User: The target is a PadR family transcriptional regulator from Bacteroidota.

Target sequence: MGNSENTEKPEGGVERAATAQAQMRKGVLELCILSILSQGDAYPTEIIDKLKDTKLVVVEGTLYPLLTRLKNTGLLGYRWEESTSGPPRKYYKLTEIGAQYLKELQLSWTELVDAVNKTIEKGKNNI

Starting nanobody, numbered sequentially along its chain: QVQLQESGGGLVQPGGSLRLSCAASGTPAGLLRAGWYRQAPGKERELVASINLFSLATYAESVEGRFTISRDNVKNTLYLQMNSLKPEDTAMYYCRDQFTGSWGQGTQVTVSS

Backbone model:
Amino acid sequence: MGNSENTEKPEGGVERAATAQAQMRKGVLELCILSILSQGDAYPTEIIDKLKDTKLVVVEGTLYPLLTRLKNTGLLGYRWEESTSGPPRKYYKLTEIGAQYLKELQLSWTELVDAVNKTIEKGKNNI
Amino acid sequence: QVQLQESGGGLVQPGGSLRLSCAASGTPAGLLRAGWYRQAPGKERELVASINLFSLATYAESVEGRFTISRDNVKNTLYLQMNSLKPEDTAMYYCRDQFTGSWGQGTQVTVSS
């Protein structure tokens, strides 16, 4: 019974890795969503399809909260459009402020990737 | 129209510290890329530090390790913490919204015994 009465759950490298992956992907997904919409307005399902084309698989449960937040911060807008198979759907578009934000986000992403890659390479040299 | 107002300059002895602030308004998306510049008498204005959208900071070699740039996105304010100040840090310090190119009016920093 002693030290394992509450069977110690693995402090799982797998569980922590999955959580860390989700956090990293959230910031990247915003950049990708804005980039997709800079090339044309889209429904959420079309955004999912375009992300899949780049191997960034996203489910609706992850995408919709991101779209709502981007809309609430003024980076996206939308209009309702009729759907032949259900209720009207939101057709999202990039706002002018969103386009300005995207330009800076793309530049800052390039700089962040360079900094991260340099940090990773320095760590490899020390292990 | 972007408006930038610096504050926090003053007279300080060598080895001292100051914290500069730059309050921004007229920036609907916030300060996306911003920096501190300085201009000493008879010299060209030079970049001291900058910060991007991900808060990645870069510094001029002459201030690295002594100065720290930071940003408060809620207050829409840019900061420069200046430690271990030297007489050669004496200059007018300017905030810049690097995305729009707008400048503040400047705040004087004088490091003298």

Model: Every structure and outcome here is a computed prediction, not a lab measurement.

User: Is Leu53→Ser expected to increase the binder's affinity for the target?

Model: Yes, an increase is expected. In the binder's CDR2 loop, leucine rests against target Tyr101, Glu104 and Leu105. Serine gives up that packing but keeps the backbone hydrogen bond to target Ser108, while binder Phe54 gains contact with target Gly27 and Val28. The smaller side chain may let its aromatic neighbor settle in better. Ser53 is carried forward.

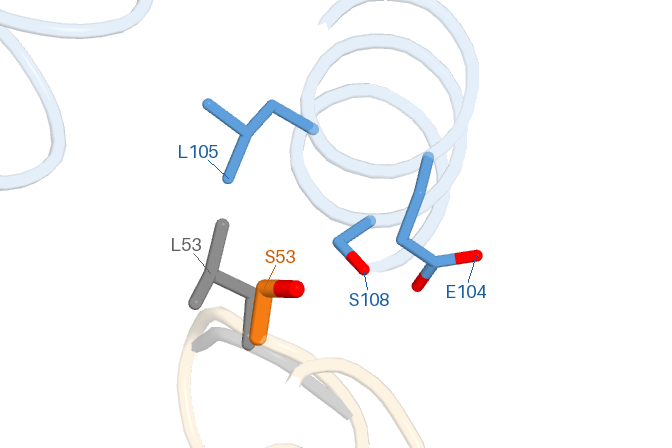
Leu53→Ser, with the old binder laid onto the new pose, shows the old side chain in gray, the new in orange, and target Glu104, Leu105 and Ser108 in blue. Throughout, dashed lines are the polar contacts of just the one model drawn; the text goes by what most predictions agree on, which may be fewer bonds.

User: Is this binder improved by Leu32→Pro?

Model: It appears so in the prediction. Both residues at this CDR1 position touch target Tyr101 and Glu104, so the contacts don't explain the gain. Proline restricts the backbone and might steady the loop. Pro32 joins Ser53 in the running best.

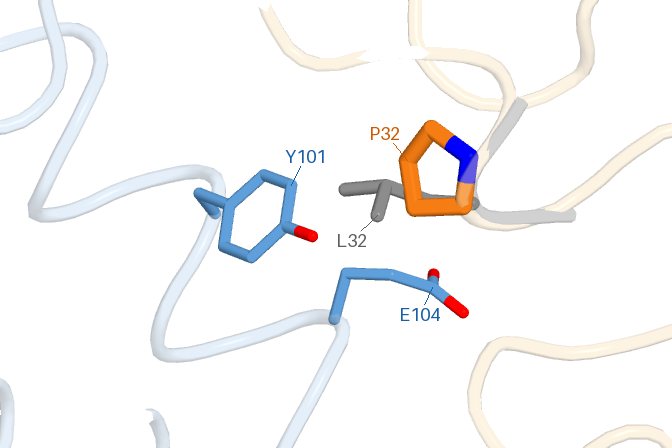
Leu32→Pro beside target Tyr101 and Glu104.

User: Is the Asn52→Tyr version a better binder than the running best?

Model: No, it's predicted to be far poorer. Asn52, in CDR2, lies against target Ser108 and hydrogen-bonds to target Glu111. With tyrosine, the binder has no reliable placement, so its contacts are unknown. The ring may be a poor substitute for a compact polar amide. Asn52 stays.

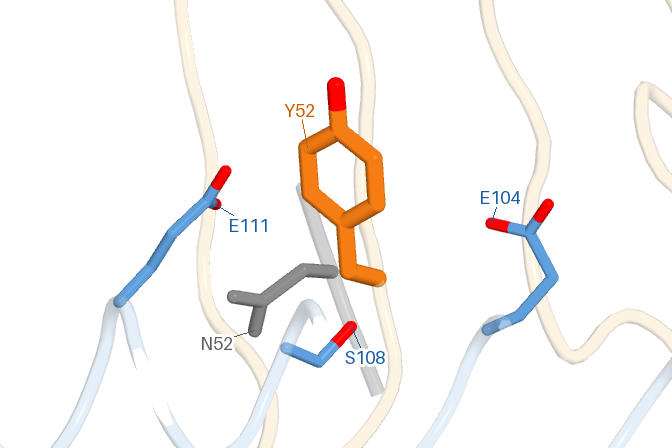
Asn52→Tyr with target Glu104, Ser108 and Glu111.

User: Is Asn52→Thr expected to raise affinity?

Model: No; a large decrease is expected. Threonine only grazes target Ser108 and Glu111, its hydroxyl apparently unable to replace the amide's hydrogen bond. Binder Ser53 also loses its backbone bond to target Ser108, binder Arg33 leaves target Leu107, and binder Pro28 trades target Thr73 for Ile97.

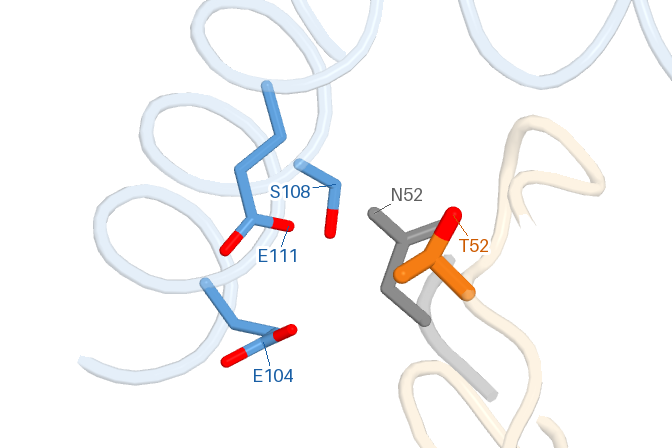
Asn52→Thr near target Glu104, Ser108 and Glu111.

User: Does Phe54→Tyr improve the binder?

Model: It appears not; predicted binding worsens sharply. Phe54, in CDR2, nestles among target Met24, Gly27, Val28, Ser108, Trp109 and Leu112. Tyrosine instead touches target Gly27 and Leu105 and hydrogen-bonds to the Gly27 backbone. Binder Pro28 and Ala29 lose target Thr73 and Leu75, respectively. The hydroxyl probably repositions the ring in this largely nonpolar pocket, costing more than the new bond returns.

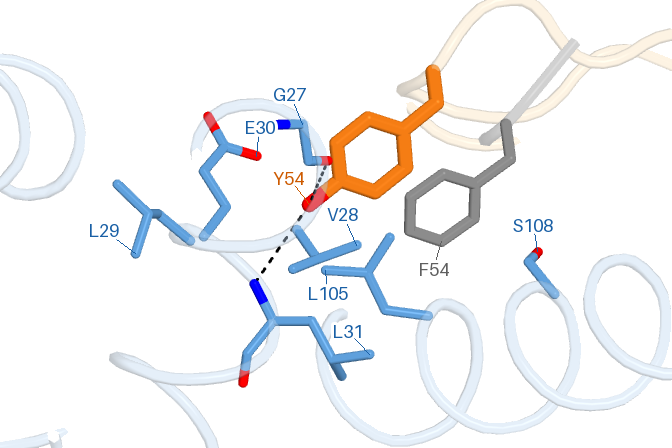
Phe54→Tyr with target Gly27, Val28, Leu105 and Ser108.

User: Does the Phe54→Val version bind better than the running best?

Model: No, it's modelled as much poorer. Of the pocket contacts, valine keeps only target Ser108 and Leu112; though hydrophobic, it seems too short to fill the space. Binder Ser53 gains a hydrogen bond to target Ser108, but binder Arg33 loses its own, and binder Ala29 parts from target Leu75.

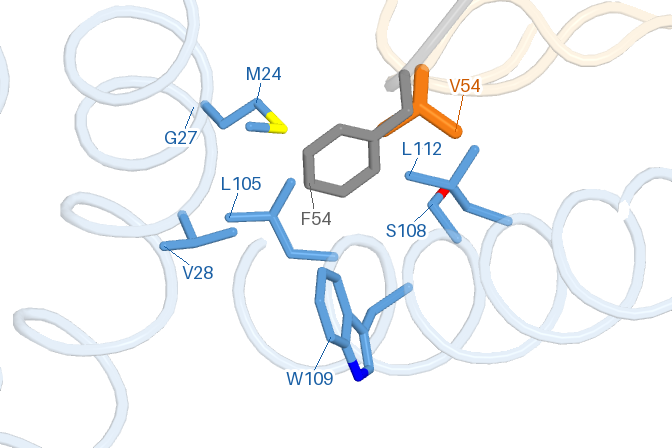
Phe54→Val among target Met24, Val28, Ser108, Trp109 and Leu112.

User: Should Asn52→Gln increase affinity?

Model: No; a steep drop is expected. Glutamine keeps the amide and adds a methylene, yet yields no dependable bound structure. This suggests that the contacts with target Ser108 and Glu111 need the amide at asparagine's particular reach.

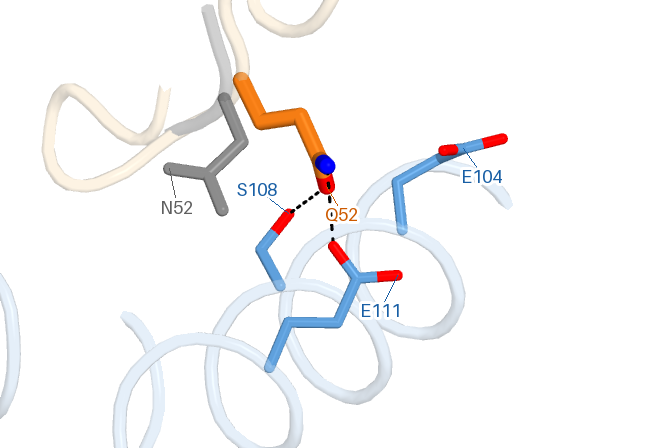
Asn52→Gln alongside target Glu104, Ser108 and Glu111.

User: Is the binder improved by Phe99→Leu?

Model: It appears not; computed binding worsens. Phe99, in CDR3, covers Gln100, Tyr101 and Glu104 on a target helix. Leucine retains only Gln100, and a new hydrogen bond from binder Ser53 to target Glu104 evidently doesn't compensate. A broad ring probably spans this surface better.

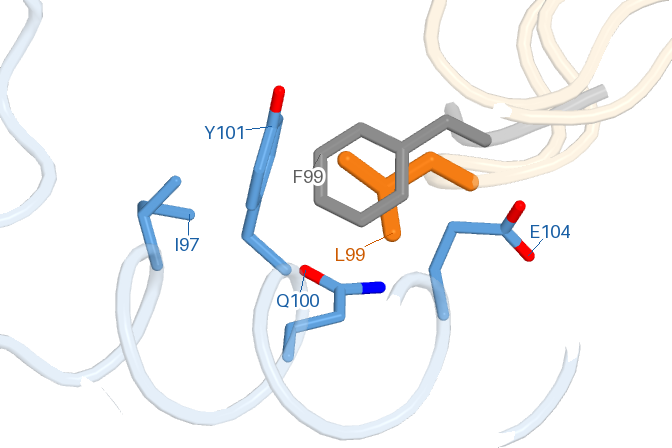
Phe99→Leu facing target Ile97, Gln100, Tyr101 and Glu104.

User: Is the Asn52→Gly version better than the running best?

Model: No, it's predicted to bind far more poorly. Glycine makes only faint contact with target Glu104 and Ser108, and has no side chain to bond with target Glu111. Removing bulk here seems to remove a useful anchor.

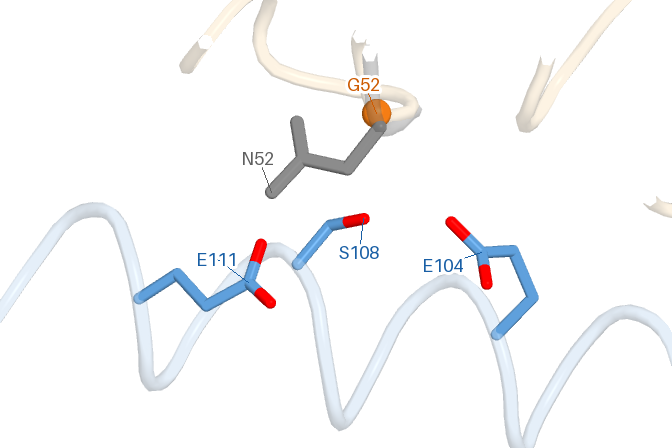
Asn52→Gly with target Glu104, Ser108 and Glu111.

User: Is higher affinity expected from Phe99→Gly?

Model: No; a large decrease is expected. This mutation removes the ring that meets target Gln100, Tyr101 and Glu104, and the binder's position becomes uncertain. That packing likely helps hold the complex together.

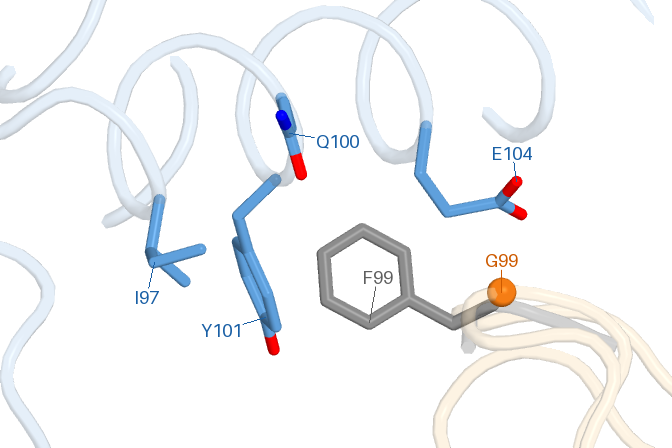
The Phe99→Gly variant laid onto the earlier design's pose, with target Gln100, Tyr101 and Glu104.

User: Does Asn52→Arg make this binder better?

Model: It appears not; modelled binding is far worse. Arginine could in principle pair with target Glu111, asparagine's hydrogen-bond partner, but no trustworthy arrangement emerges. Complementary charge apparently can't make up for a poor fit.

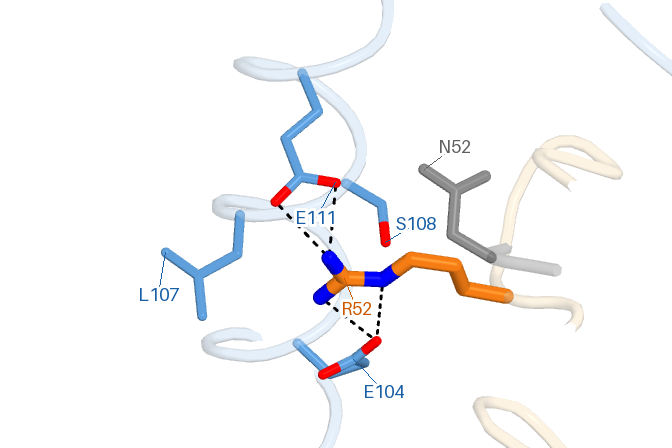
Asn52→Arg near target Glu104, Leu107, Ser108 and Glu111.

User: Does the Asn52→Leu version outdo the running best?

Model: No, it's a much poorer binder in the prediction. Leucine is close to asparagine in size, but its side chain can't hydrogen-bond to target Glu111. The complex is too uncertain to read contacts from, though the outcome suggests that polarity matters alongside size.

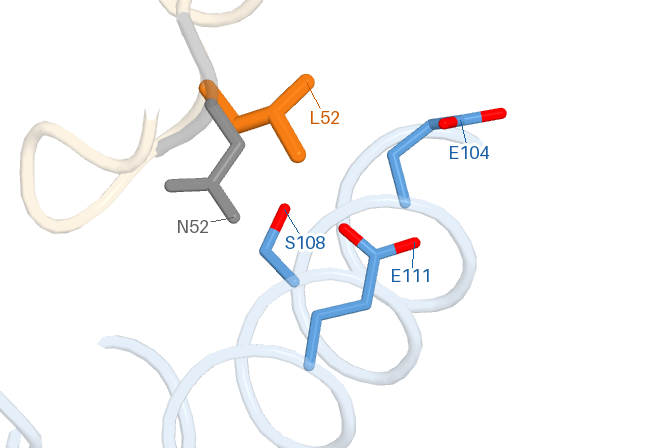
Asn52→Leu beside target Glu104, Ser108 and Glu111.

User: Is Asn52→Ser expected to strengthen binding?

Model: No; a decrease is expected, though milder than in the earlier steps at this position. Serine merely brushes target Ser108 and Glu111, without the hydrogen bond, and binder Arg33 loses target Leu107. Being small and polar may limit the harm, but the contacts don't settle why.

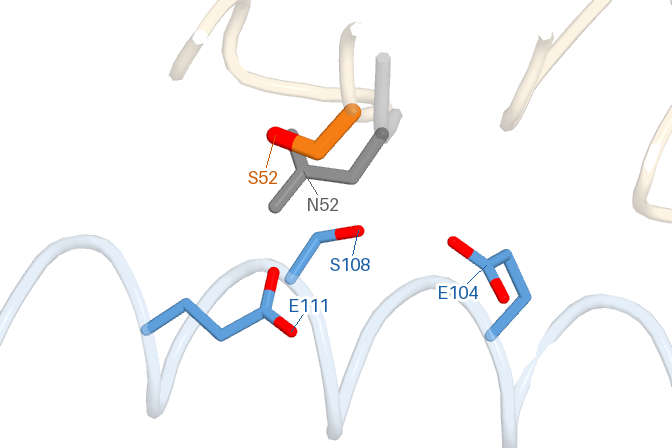
Asn52→Ser with target Glu104, Ser108 and Glu111.

User: Is this binder improved by Pro28→Thr?

Model: It appears not; predicted binding weakens. Pro28, in CDR1, sits against target Thr73, which the new threonine hardly reaches. Neighboring binder Ala29 also loses Leu75 in a target loop. Proline's rigid ring may position this stretch for both contacts.

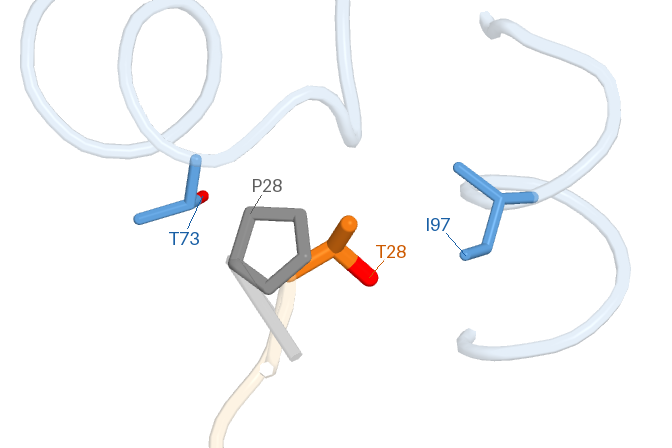
Pro28→Thr near target Thr73 and Ile97.

User: Is the Phe54→Ile version a better binder than the running best?

Model: No, it's computed to be far poorer. Like valine, isoleucine reaches only target Ser108 and Leu112, leaving Met24, Gly27, Val28 and Trp109. Binder Ser53 adds a hydrogen bond to target Ser108, while binder Ala29 loses target Leu75. A branched aliphatic chain seems unable to mimic the flat ring.

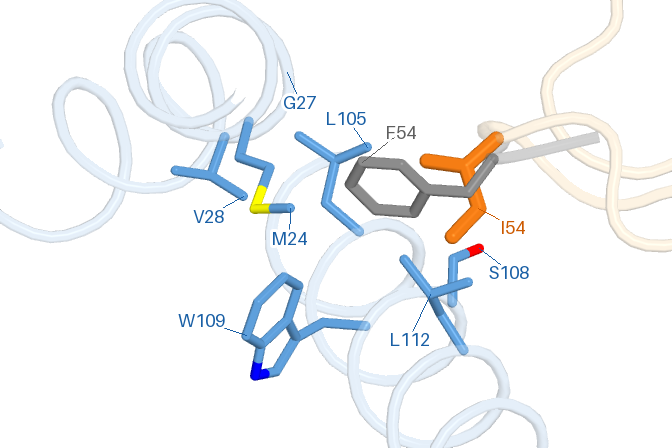
Phe54→Ile among target Met24, Val28, Ser108, Trp109 and Leu112.

User: Is Pro32→Val expected to increase affinity?

Model: No; a decrease is expected. Valine keeps target Tyr101 but loses Glu104, and the binder shifts. Binder Asn52 gains a hydrogen bond to the backbone of target Ser108, while binder Pro28 leaves target Thr73. Proline's advantage over both leucine and valine may lie in shaping the loop.

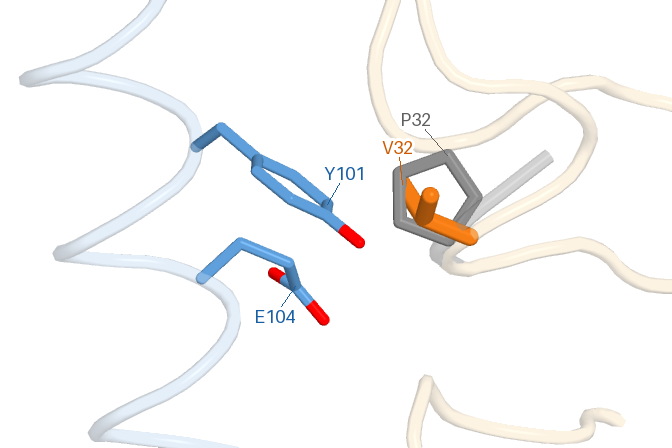
Pro32→Val beside target Tyr101 and Glu104.

User: Which design is best overall?

Model: The one carrying just Leu53→Ser and Leu32→Pro. It is predicted to bind far better than the start, with moderate confidence in its interface.

Final sequence: QVQLQESGGGLVQPGGSLRLSCAASGTPAGLPRAGWYRQAPGKERELVASINSFSLATYAESVEGRFTISRDNVKNTLYLQMNSLKPEDTAMYYCRDQFTGSWGQGTQVTVSS

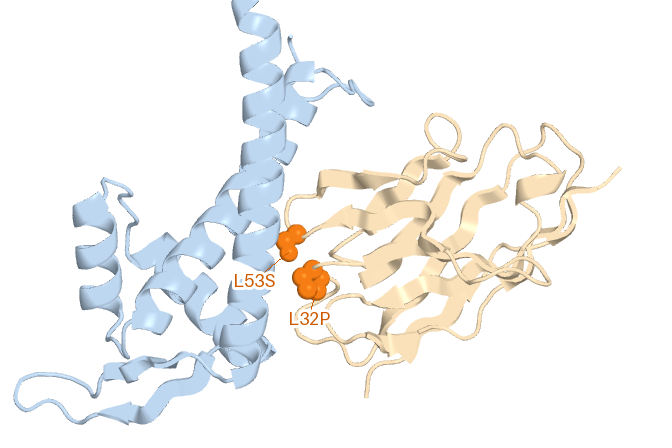
The final complex, with the target pale blue, the binder pale orange, and binder Pro32 and Ser53 side chains as orange spheres.

User: What does this target want from a binder?

Model: The predictions favor aromatic packing and precise polar contacts on a mostly helical surface. Binder Phe54 fills the pocket around target Val28, Trp109 and Leu112, while binder Phe99 spans target Gln100, Tyr101 and Glu104. Binder position 52 favors asparagine's short amide for target Glu111, and position 53 does better with small serine than with leucine. Prolines are preferred at binder positions 28 and 32.

Binder Arg33 forms salt bridges with target Glu104 and Glu111, binder Ala29 meets target Leu75 and Tyr101, and binder Leu56 touches target Glu111 and Ala115, though no step tests alternatives there.

The predictions argue against shrinking either phenylalanine, adding a hydroxyl to Phe54, replacing either proline, or changing the length or polarity of Asn52.